The target is RsoA, a sigma-O factor regulatory protein from Bacillaceae, and the binder is a nanobody.

Target sequence: MCDCLRKEKKFNEVVNDFEPKIKKVLINTPFQEREDLEQELKMKIYQKIETLDEIEAPGFVEFLHELT

Starting nanobody: QVQLVESGGGLAKPGGSLRLSCVATGTISSLAFAGWYRQAPGKDRELVAEIYSPSLTIYADSVKGRFTISRDDAKNAVYLQMSDLKSEDTAVYYCNIDELPVVGGRVDEYSYWGQGTRVTVSS

A model of the two together, with the target as the first chain:
């Protein structure tokens, strides 16, 4: 399984675990703003998971620079 | 305003066990990540364990299989069960909580640290 699919799987598992908490946060937000706020929450979760992969694989960041 | 209070440190013999607790005072949003870090004399602070969700916990290689992180959201508490302690585990242990609160319709990020609890492992 490639690293991109592994990261996506981990992200989905974490988001699923947080779904009740995300819903609780969104219920206190105006309806029209909920979609944007949900995307921002998910982006913050993704950023945490991406930082974890950098810690576990110190050379990974250098490798990404070469691919992009 | 949020303060983290660590407890459970102390003196242990090699092979012994300790359980660290970290309790947050005040209100923490439902979206938070928690971890334990440690700093030995003359060394940089290093990650020991982090818990993002029940599906994702991370351990430093040096503690894997010996330490277990857990959390109790109802009590705003984070725990570190330490088993098979070694002299290399001697350090001040710090609790960390990274919170993602919603302020003014936006997601902020706040990071809280405790004052530390000392763990000494010696024969």
């Amino acid at each position: 399984m490639c690293d991109c699919l592994r990261k996506e799987k981990k992200f989905n598992e974490v988001v699923n675990d947080f779904e009740p908490k995300i819903k609780k946060v969104l219920i206190n937000t105006p309806f029209q703003e909920r979609e944007d706020l949900e995307q921002e929450l998910k982006m913050k979760i993704y950023q945490k998971i991406e930082t974890l992969d950098e810690i576990e694989a110190p050379g990974f960041v250098e490798f990404l620079h070469e691919l992009t | 305003q949020v303060q983290l209070v660590e407890s459970g440190g102390g003196l242990a013999k090699p092979g012994g066990s300790l359980r660290l607790s970290c309790v947050a005072t005040g209100t923490i949003s439902s979206l938070a990540f928690a971890g334990w870090y440690r700093q030995a004399p003359g060394k940089d602070r290093e990650l020991v364990a982090e818990i993002y969700s029940p599906s994702l916990t991370i351990y430093a290689d040096s503690v894997k299989g010996r330490f277990t992180i857990s959390r109790d959201d109802a009590k705003n508490a984070v725990y570190l069960q330490m088993s098979d302690l070694k002299s290399e585990d001697t350090a001040v242990y710090y609790c960390n909580i990274d919170e993602l609160p919603v302020v003014g319709g936006r997601v902020d990020e706040y990071s809280y640290w405790g004052q530390g609890t000392r763990v000494t492992v010696s024969s």

The site is a mostly helical surface where the target's hydrophobic side chains, including Phe18, Leu41 and Ile45, lie among charged ones such as Asp17, Lys21 and Lys48. Numbering is sequential along each chain, not by an antibody scheme. All structures and binding effects here are computed, not measured. Each design modifies the incumbent, the best design so far, and is compared with it.

## Design 1: position 31

L31V, in CDR1, is expected to enhance affinity. The starting nanobody has no reliable docked position, whereas Val31 settles against the target's Phe18, Leu41 and Ile45. The shorter side chain probably fits this hydrophobic patch better. This design becomes the incumbent.

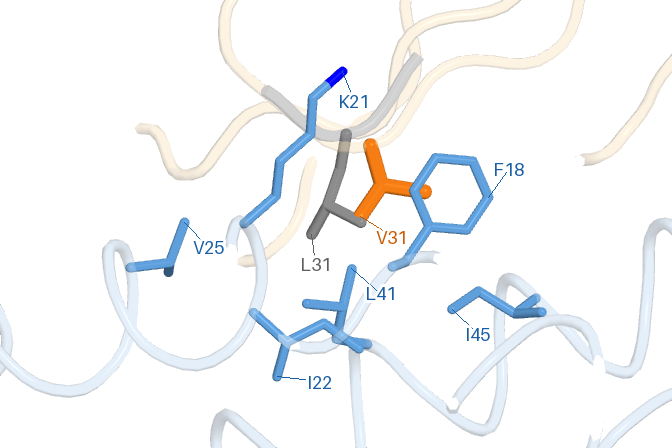
L31V (old side chain gray, new orange) with target residues in blue, including Phe18, Leu41 and Ile45. Dashes in these pictures mark polar contacts in a single prediction; some don't hold up in repeat predictions, and the text doesn't count them.

## Design 2: position 32

A32L, also in CDR1, is predicted to destabilize the complex. Ala32 only grazes the target's Phe18, and with leucine the binder's placement becomes uncertain, perhaps because greasy bulk disturbs the loop. Ala32 stays.

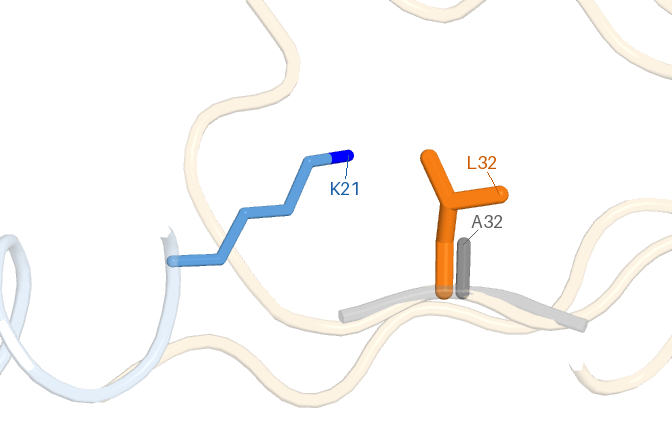
A32L with target Lys21.

## Design 3: position 53

S53W, in CDR2, leaves predicted affinity essentially unchanged. Ser53 lies against the target's Val14 and Asp17, hydrogen-bonding to the latter; tryptophan rests on target Lys21 instead. Binder Ser55 loses its backbone hydrogen bond to Asp17, while binder Ser30 gains a bond to the Lys21 backbone. The gains and losses seem to cancel, and the incumbent stands.

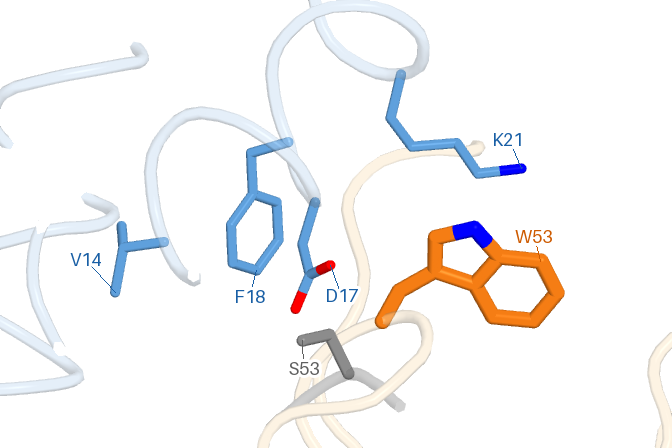
S53W with target Val14, Asp17, Phe18 and Lys21.

## Design 4: position 53

S53K is computed to be unfavorable. Serine's hydrogen bond to the target's Asp17 gives way to no dependable binding arrangement. Lysine could in principle pair with that aspartate, but a nearby opposite charge is evidently not enough. Serine remains.

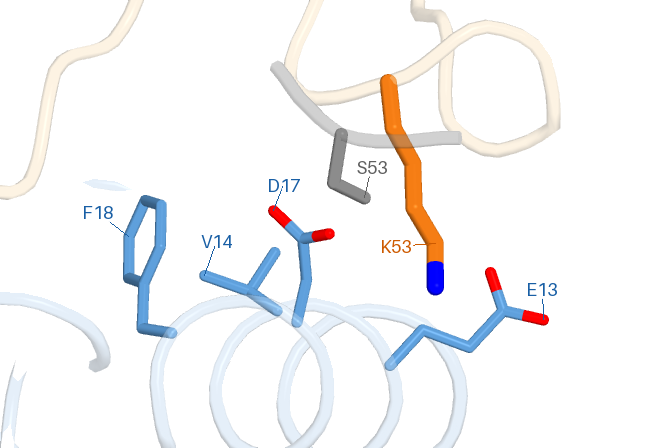
S53K with target Glu13, Val14, Asp17 and Phe18.

## Design 5: position 100

L100G, in CDR3, is expected to reduce affinity sharply. Leu100 covers the target's Leu41 and Lys44, and without it the model cannot place the binder convincingly. Glycine removes hydrophobic surface and may also loosen the loop, so leucine is kept.

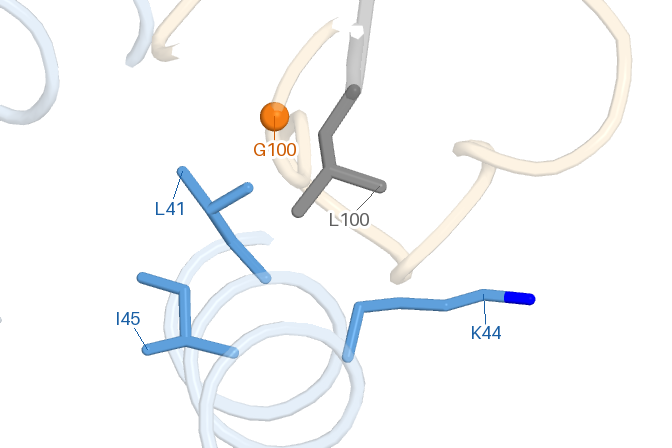
L100G laid onto the earlier design's pose, with target Leu41, Lys44 and Ile45.

## Design 6: positions 53 and 56

Together, S53A and L56I in CDR2 are predicted to destabilize the complex. Ala53 still meets the target's Val14 and Asp17 but has no hydroxyl to bond with. Ile56 keeps target Val14, trading Lys10 and Ile49 for Glu13. Either change could be responsible, and neither is kept.

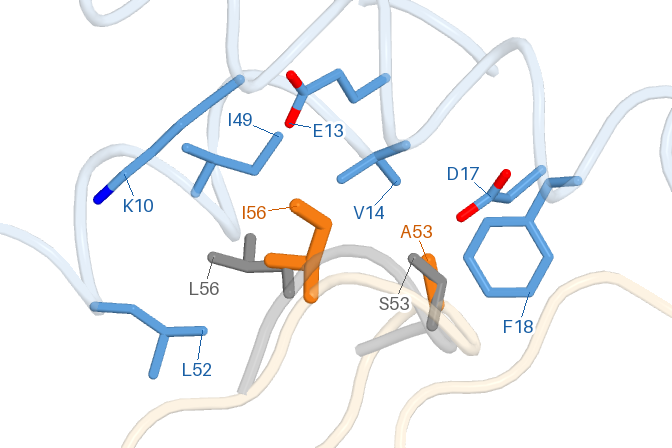
S53A and L56I with target residues including Val14, Asp17 and Ile49.

## Design 7: positions 30 and 31

S30A with the reversion V31L is computed to be unfavorable. Ser30 only brushes the target's Lys21, while Val31 sits on the Phe18 patch. The docking becomes as uncertain as at the start, which points to leucine, though alanine may contribute. The incumbent holds.

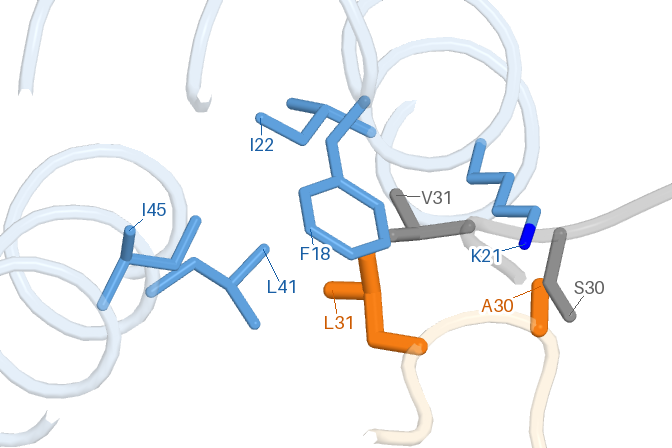
S30A and V31L with target residues including Phe18, Lys21 and Ile45.

## Design 8: positions 33 and 98

Pairing F33L in CDR1 with D98N in CDR3 is expected to reduce affinity. Phe33 lies against the target's Phe18, Ile45 and Lys48, and Asp98 forms a salt bridge with that lysine. Removing both ring and charge leaves no well-defined complex. Their effects cannot be separated, and both changes are dropped.

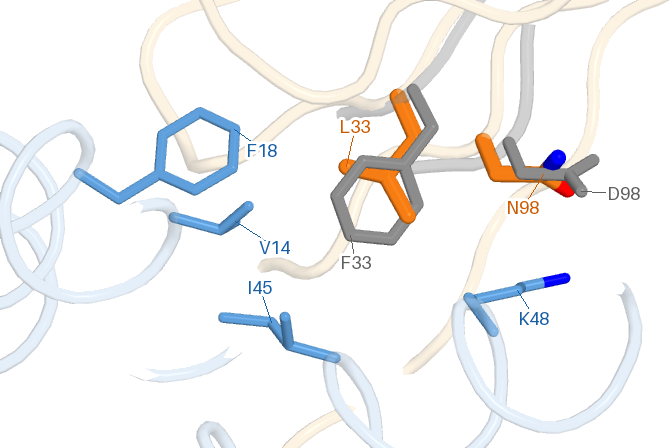
F33L and D98N with target Val14, Phe18, Ile45 and Lys48.

## Design 9: positions 56 and 109

L56F in CDR2 and E109D in CDR3 are jointly computed to be unfavorable. Phe56 meets the same target residues as leucine (Lys10, Val14 and Ile49), and Asp109 preserves the salt bridge to target Lys48. Binder Ser55 slips off target Glu13, but the contacts explain little. The incumbent is retained.

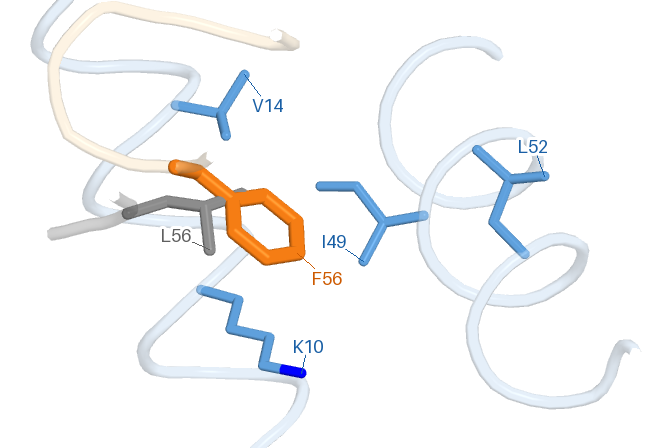
L56F with target Lys10, Val14, Ile49 and Leu52.

## Design 10: positions 31 and 106

V31T, combined with R106Q in CDR3, is predicted to destabilize the complex. Arg106 has only marginal contact with the target's Leu37 and Glu40, and the variant has no trustworthy placement. Threonine resembles valine in shape but would bring a hydroxyl to a hydrophobic patch, a plausible though unisolated cause. Neither change survives.

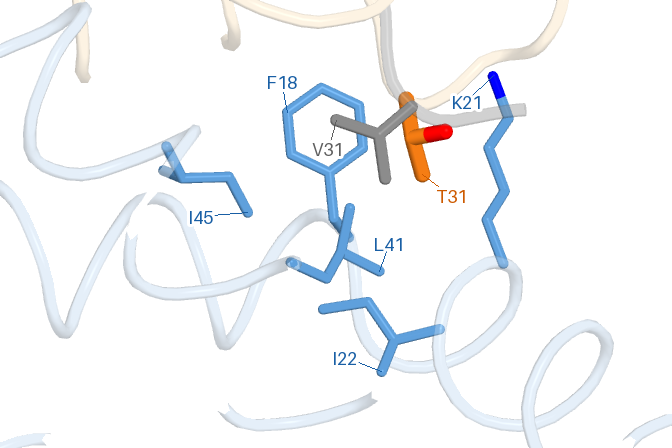
V31T laid onto the earlier design's pose, with target residues including Phe18, Leu41 and Ile45.

## Design 11: positions 34 and 109

A34F in CDR1, together with E109D, is expected to enhance affinity. Position 34 makes no lasting target contact before or after. Asp109 keeps the salt bridge to target Lys48, while binder Asp98 stops packing against that lysine. Phe34 might act by bracing the nanobody's own structure, but neither change is tested alone. Both enter the incumbent.

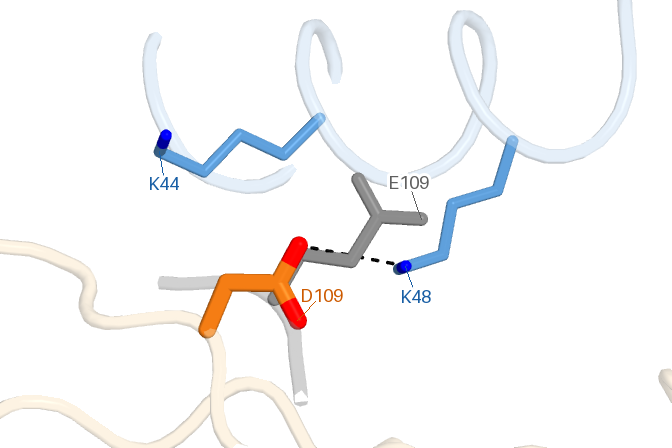
E109D with target Lys44 and Lys48.

## Design 12: positions 31 and 111

The combination of V31I and CDR3's S111E is computed to be unfavorable. Ile31 holds the target's Phe18 and Leu41 but loses Ile45, and binder Leu100 comes away from Leu41. Position 111 stays clear of the target. An extra methyl may crowd the patch, although the new charge could also matter. Both are discarded.

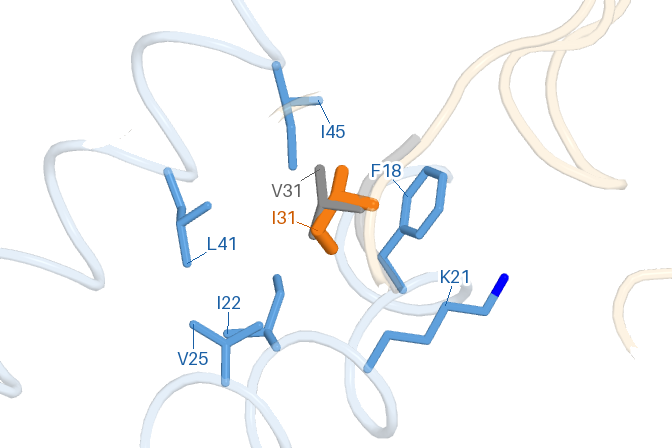
V31I with target residues including Phe18, Leu41 and Ile45.

## Design 13: positions 29 and 100

S29Y in CDR1 plus L100I is expected to reduce affinity. Like serine, Tyr29 merely skims the target's Val25, now also brushing Lys21. Ile100 keeps target Lys44 but exchanges Leu41 for Ile45, so its different branching may suit this spot less well. The incumbent stays.

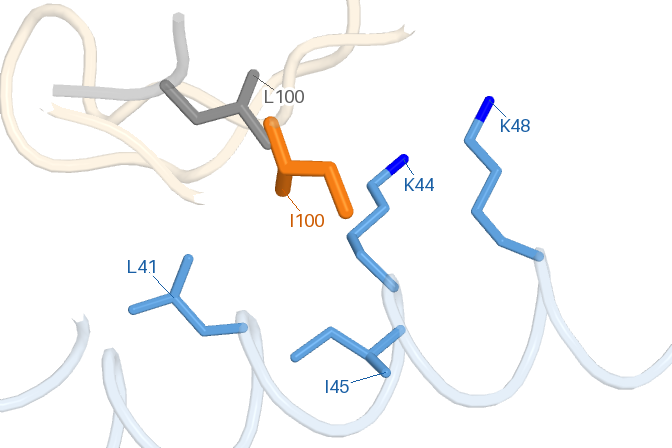
L100I with target Leu41, Lys44, Ile45 and Lys48.

## Design 14: position 99

E99Q, in CDR3, is predicted to destabilize the complex. Neither side chain engages the target persistently, yet binder Val31 loses target Leu41. Any effect of removing the charge is presumably indirect, and the change is not adopted.

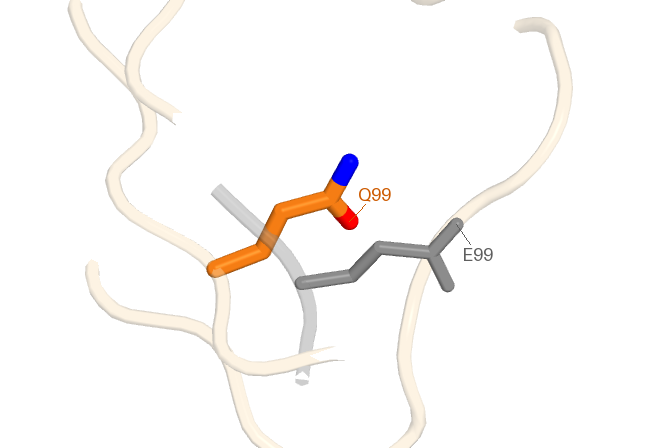
E99Q, with no target residue near enough to draw.

## Design 15: positions 29 and 107

S29A with V107L in CDR3 is computed to be strongly unfavorable. Ser29 is peripheral, whereas Val107 nestles against the target's Glu40, Leu41 and Lys44. The variant no longer docks reliably. The longer leucine is the likelier cause, without being isolated, and both changes are set aside.

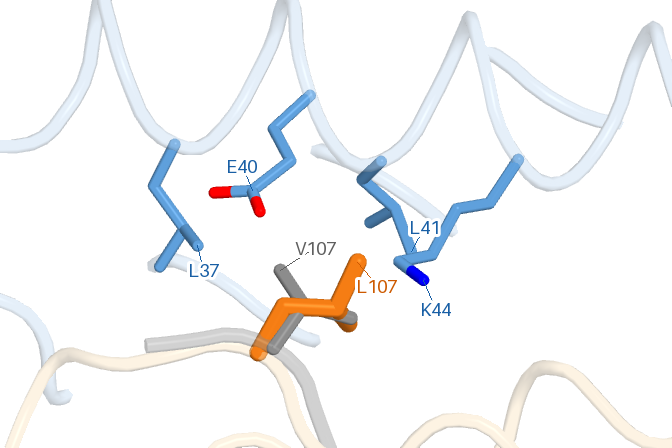
V107L with target Leu37, Glu40, Leu41 and Lys44.

## Design 16: position 109

A large reduction in affinity is expected from D109I. Isoleucine cannot replace aspartate's salt bridge to the target's Lys48, and no convincing arrangement emerges. This position appears to need a polar, preferably acidic, group, so Asp109 stays.

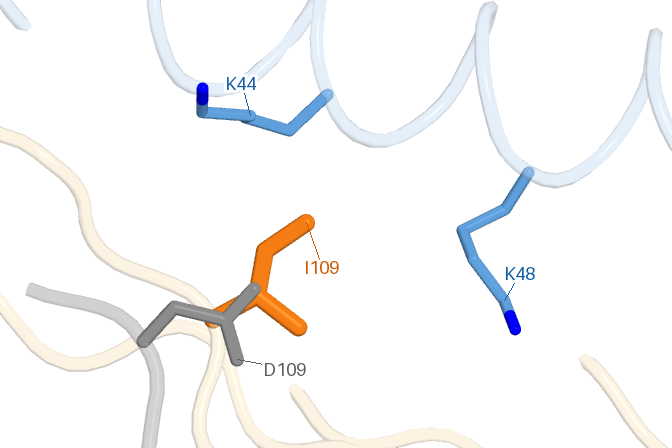
D109I with target Lys44 and Lys48.

## Design 17: positions 99 and 101

E99Q and P101A together are predicted to stabilize the complex. Neither CDR3 position holds a target contact before or after. Binder Ile58 gains target Glu54, while binder Val31 and Tyr52 lose target Leu41 and Lys48, respectively. Since E99Q alone is unfavorable, P101A makes the difference in this pairing, possibly by freeing the loop from proline's constraint. Both are carried forward.

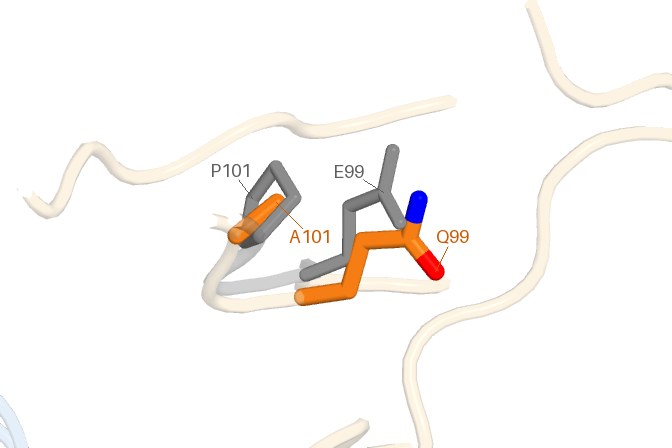
E99Q and P101A, with no target residue near enough to draw.

## Design 18: position 109

D109T is computed to be unfavorable. In this incumbent, Asp109 only grazes the target's Lys44, and threonine has no consistent contact. Binder Glu50 gains a salt bridge to target Lys48, but binder Val31 loses target Ile22, and binder Tyr52 loses target Ile49 and Leu52. The acid may help position the wider interface, and it is retained.

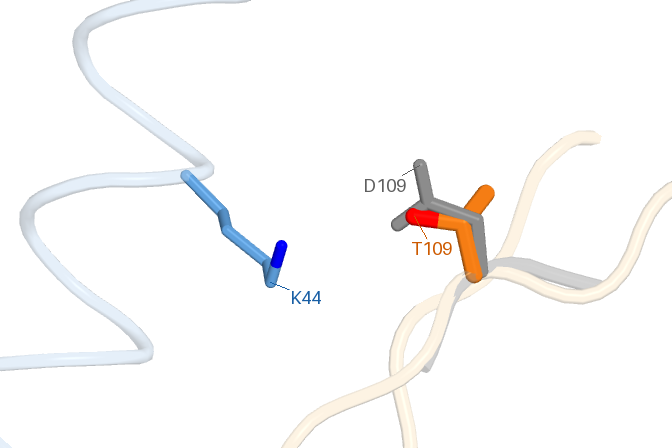
D109T with target Lys44.

## Design 19: position 32

A32N is expected to enhance affinity. Ala32 has no regular contact in this incumbent, Asn32 touches the target's Phe18 only lightly, and binder Leu56 loses target Leu52. These contacts do not explain the gain; asparagine may support the shape of CDR1 in a way leucine does not. The change is kept.

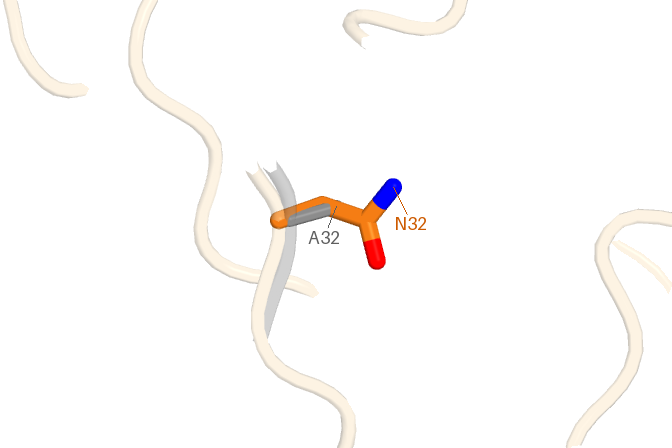
A32N, with no target residue near enough to draw.

## What the predictions favor

Design 19 is the best overall, carrying L31V, A32N, A34F, E99Q, P101A and E109D. Its predicted binding is far better than the starting nanobody's, though confidence in the modelled interface is only moderate.

Final nanobody: QVQLVESGGGLAKPGGSLRLSCVATGTISSVNFFGWYRQAPGKDRELVAEIYSPSLTIYADSVKGRFTISRDDAKNAVYLQMSDLKSEDTAVYYCNIDQLAVVGGRVDDYSYWGQGTRVTVSS

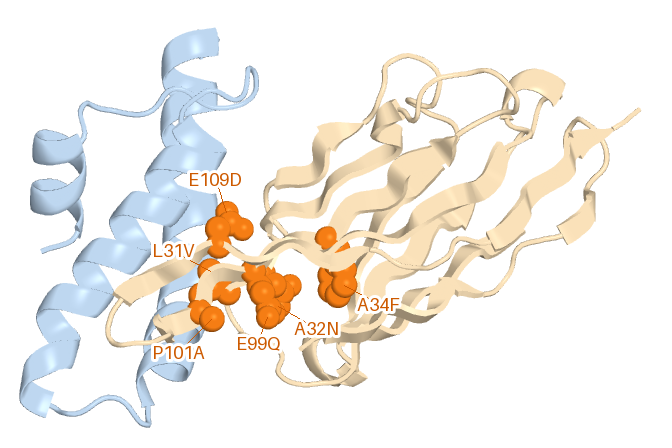
The final complex, target pale blue and binder pale orange, with side chains that differ from the start as orange spheres.

The predictions favor closely fitted hydrophobic side chains at the center. Binder Val31 covers the target's Phe18, Ile22, Val25 and Ile45, with binder Phe33 also on Phe18. Binder Leu100 and Val107 share the target's Leu41 and Lys44, while binder Tyr52 and Leu56 cover target Ile49 and Val14, respectively.

Polar partners surround this core. Binder Ser53 and Ser55 hydrogen-bond to target Asp17, although tryptophan is tolerated at 53. Binder Ser30 bonds to the backbone of target Lys21, whose charge pairs with framework Asp73 despite the like charge of nearby binder Arg71. Binder Asp109 forms a salt bridge with target Lys48.

On the binder, the predictions argue against leucine at 31 or 32, lysine at 53, glycine at 100 and losing the acid at 109. Even conservative swaps at 31, 33, 56, 100 and 107 fare worse, though mostly in paired changes. Positions with little target contact, such as 32, 34 and 101, are worth exploring, provided the core keeps its fit and the lysines keep their acidic partners.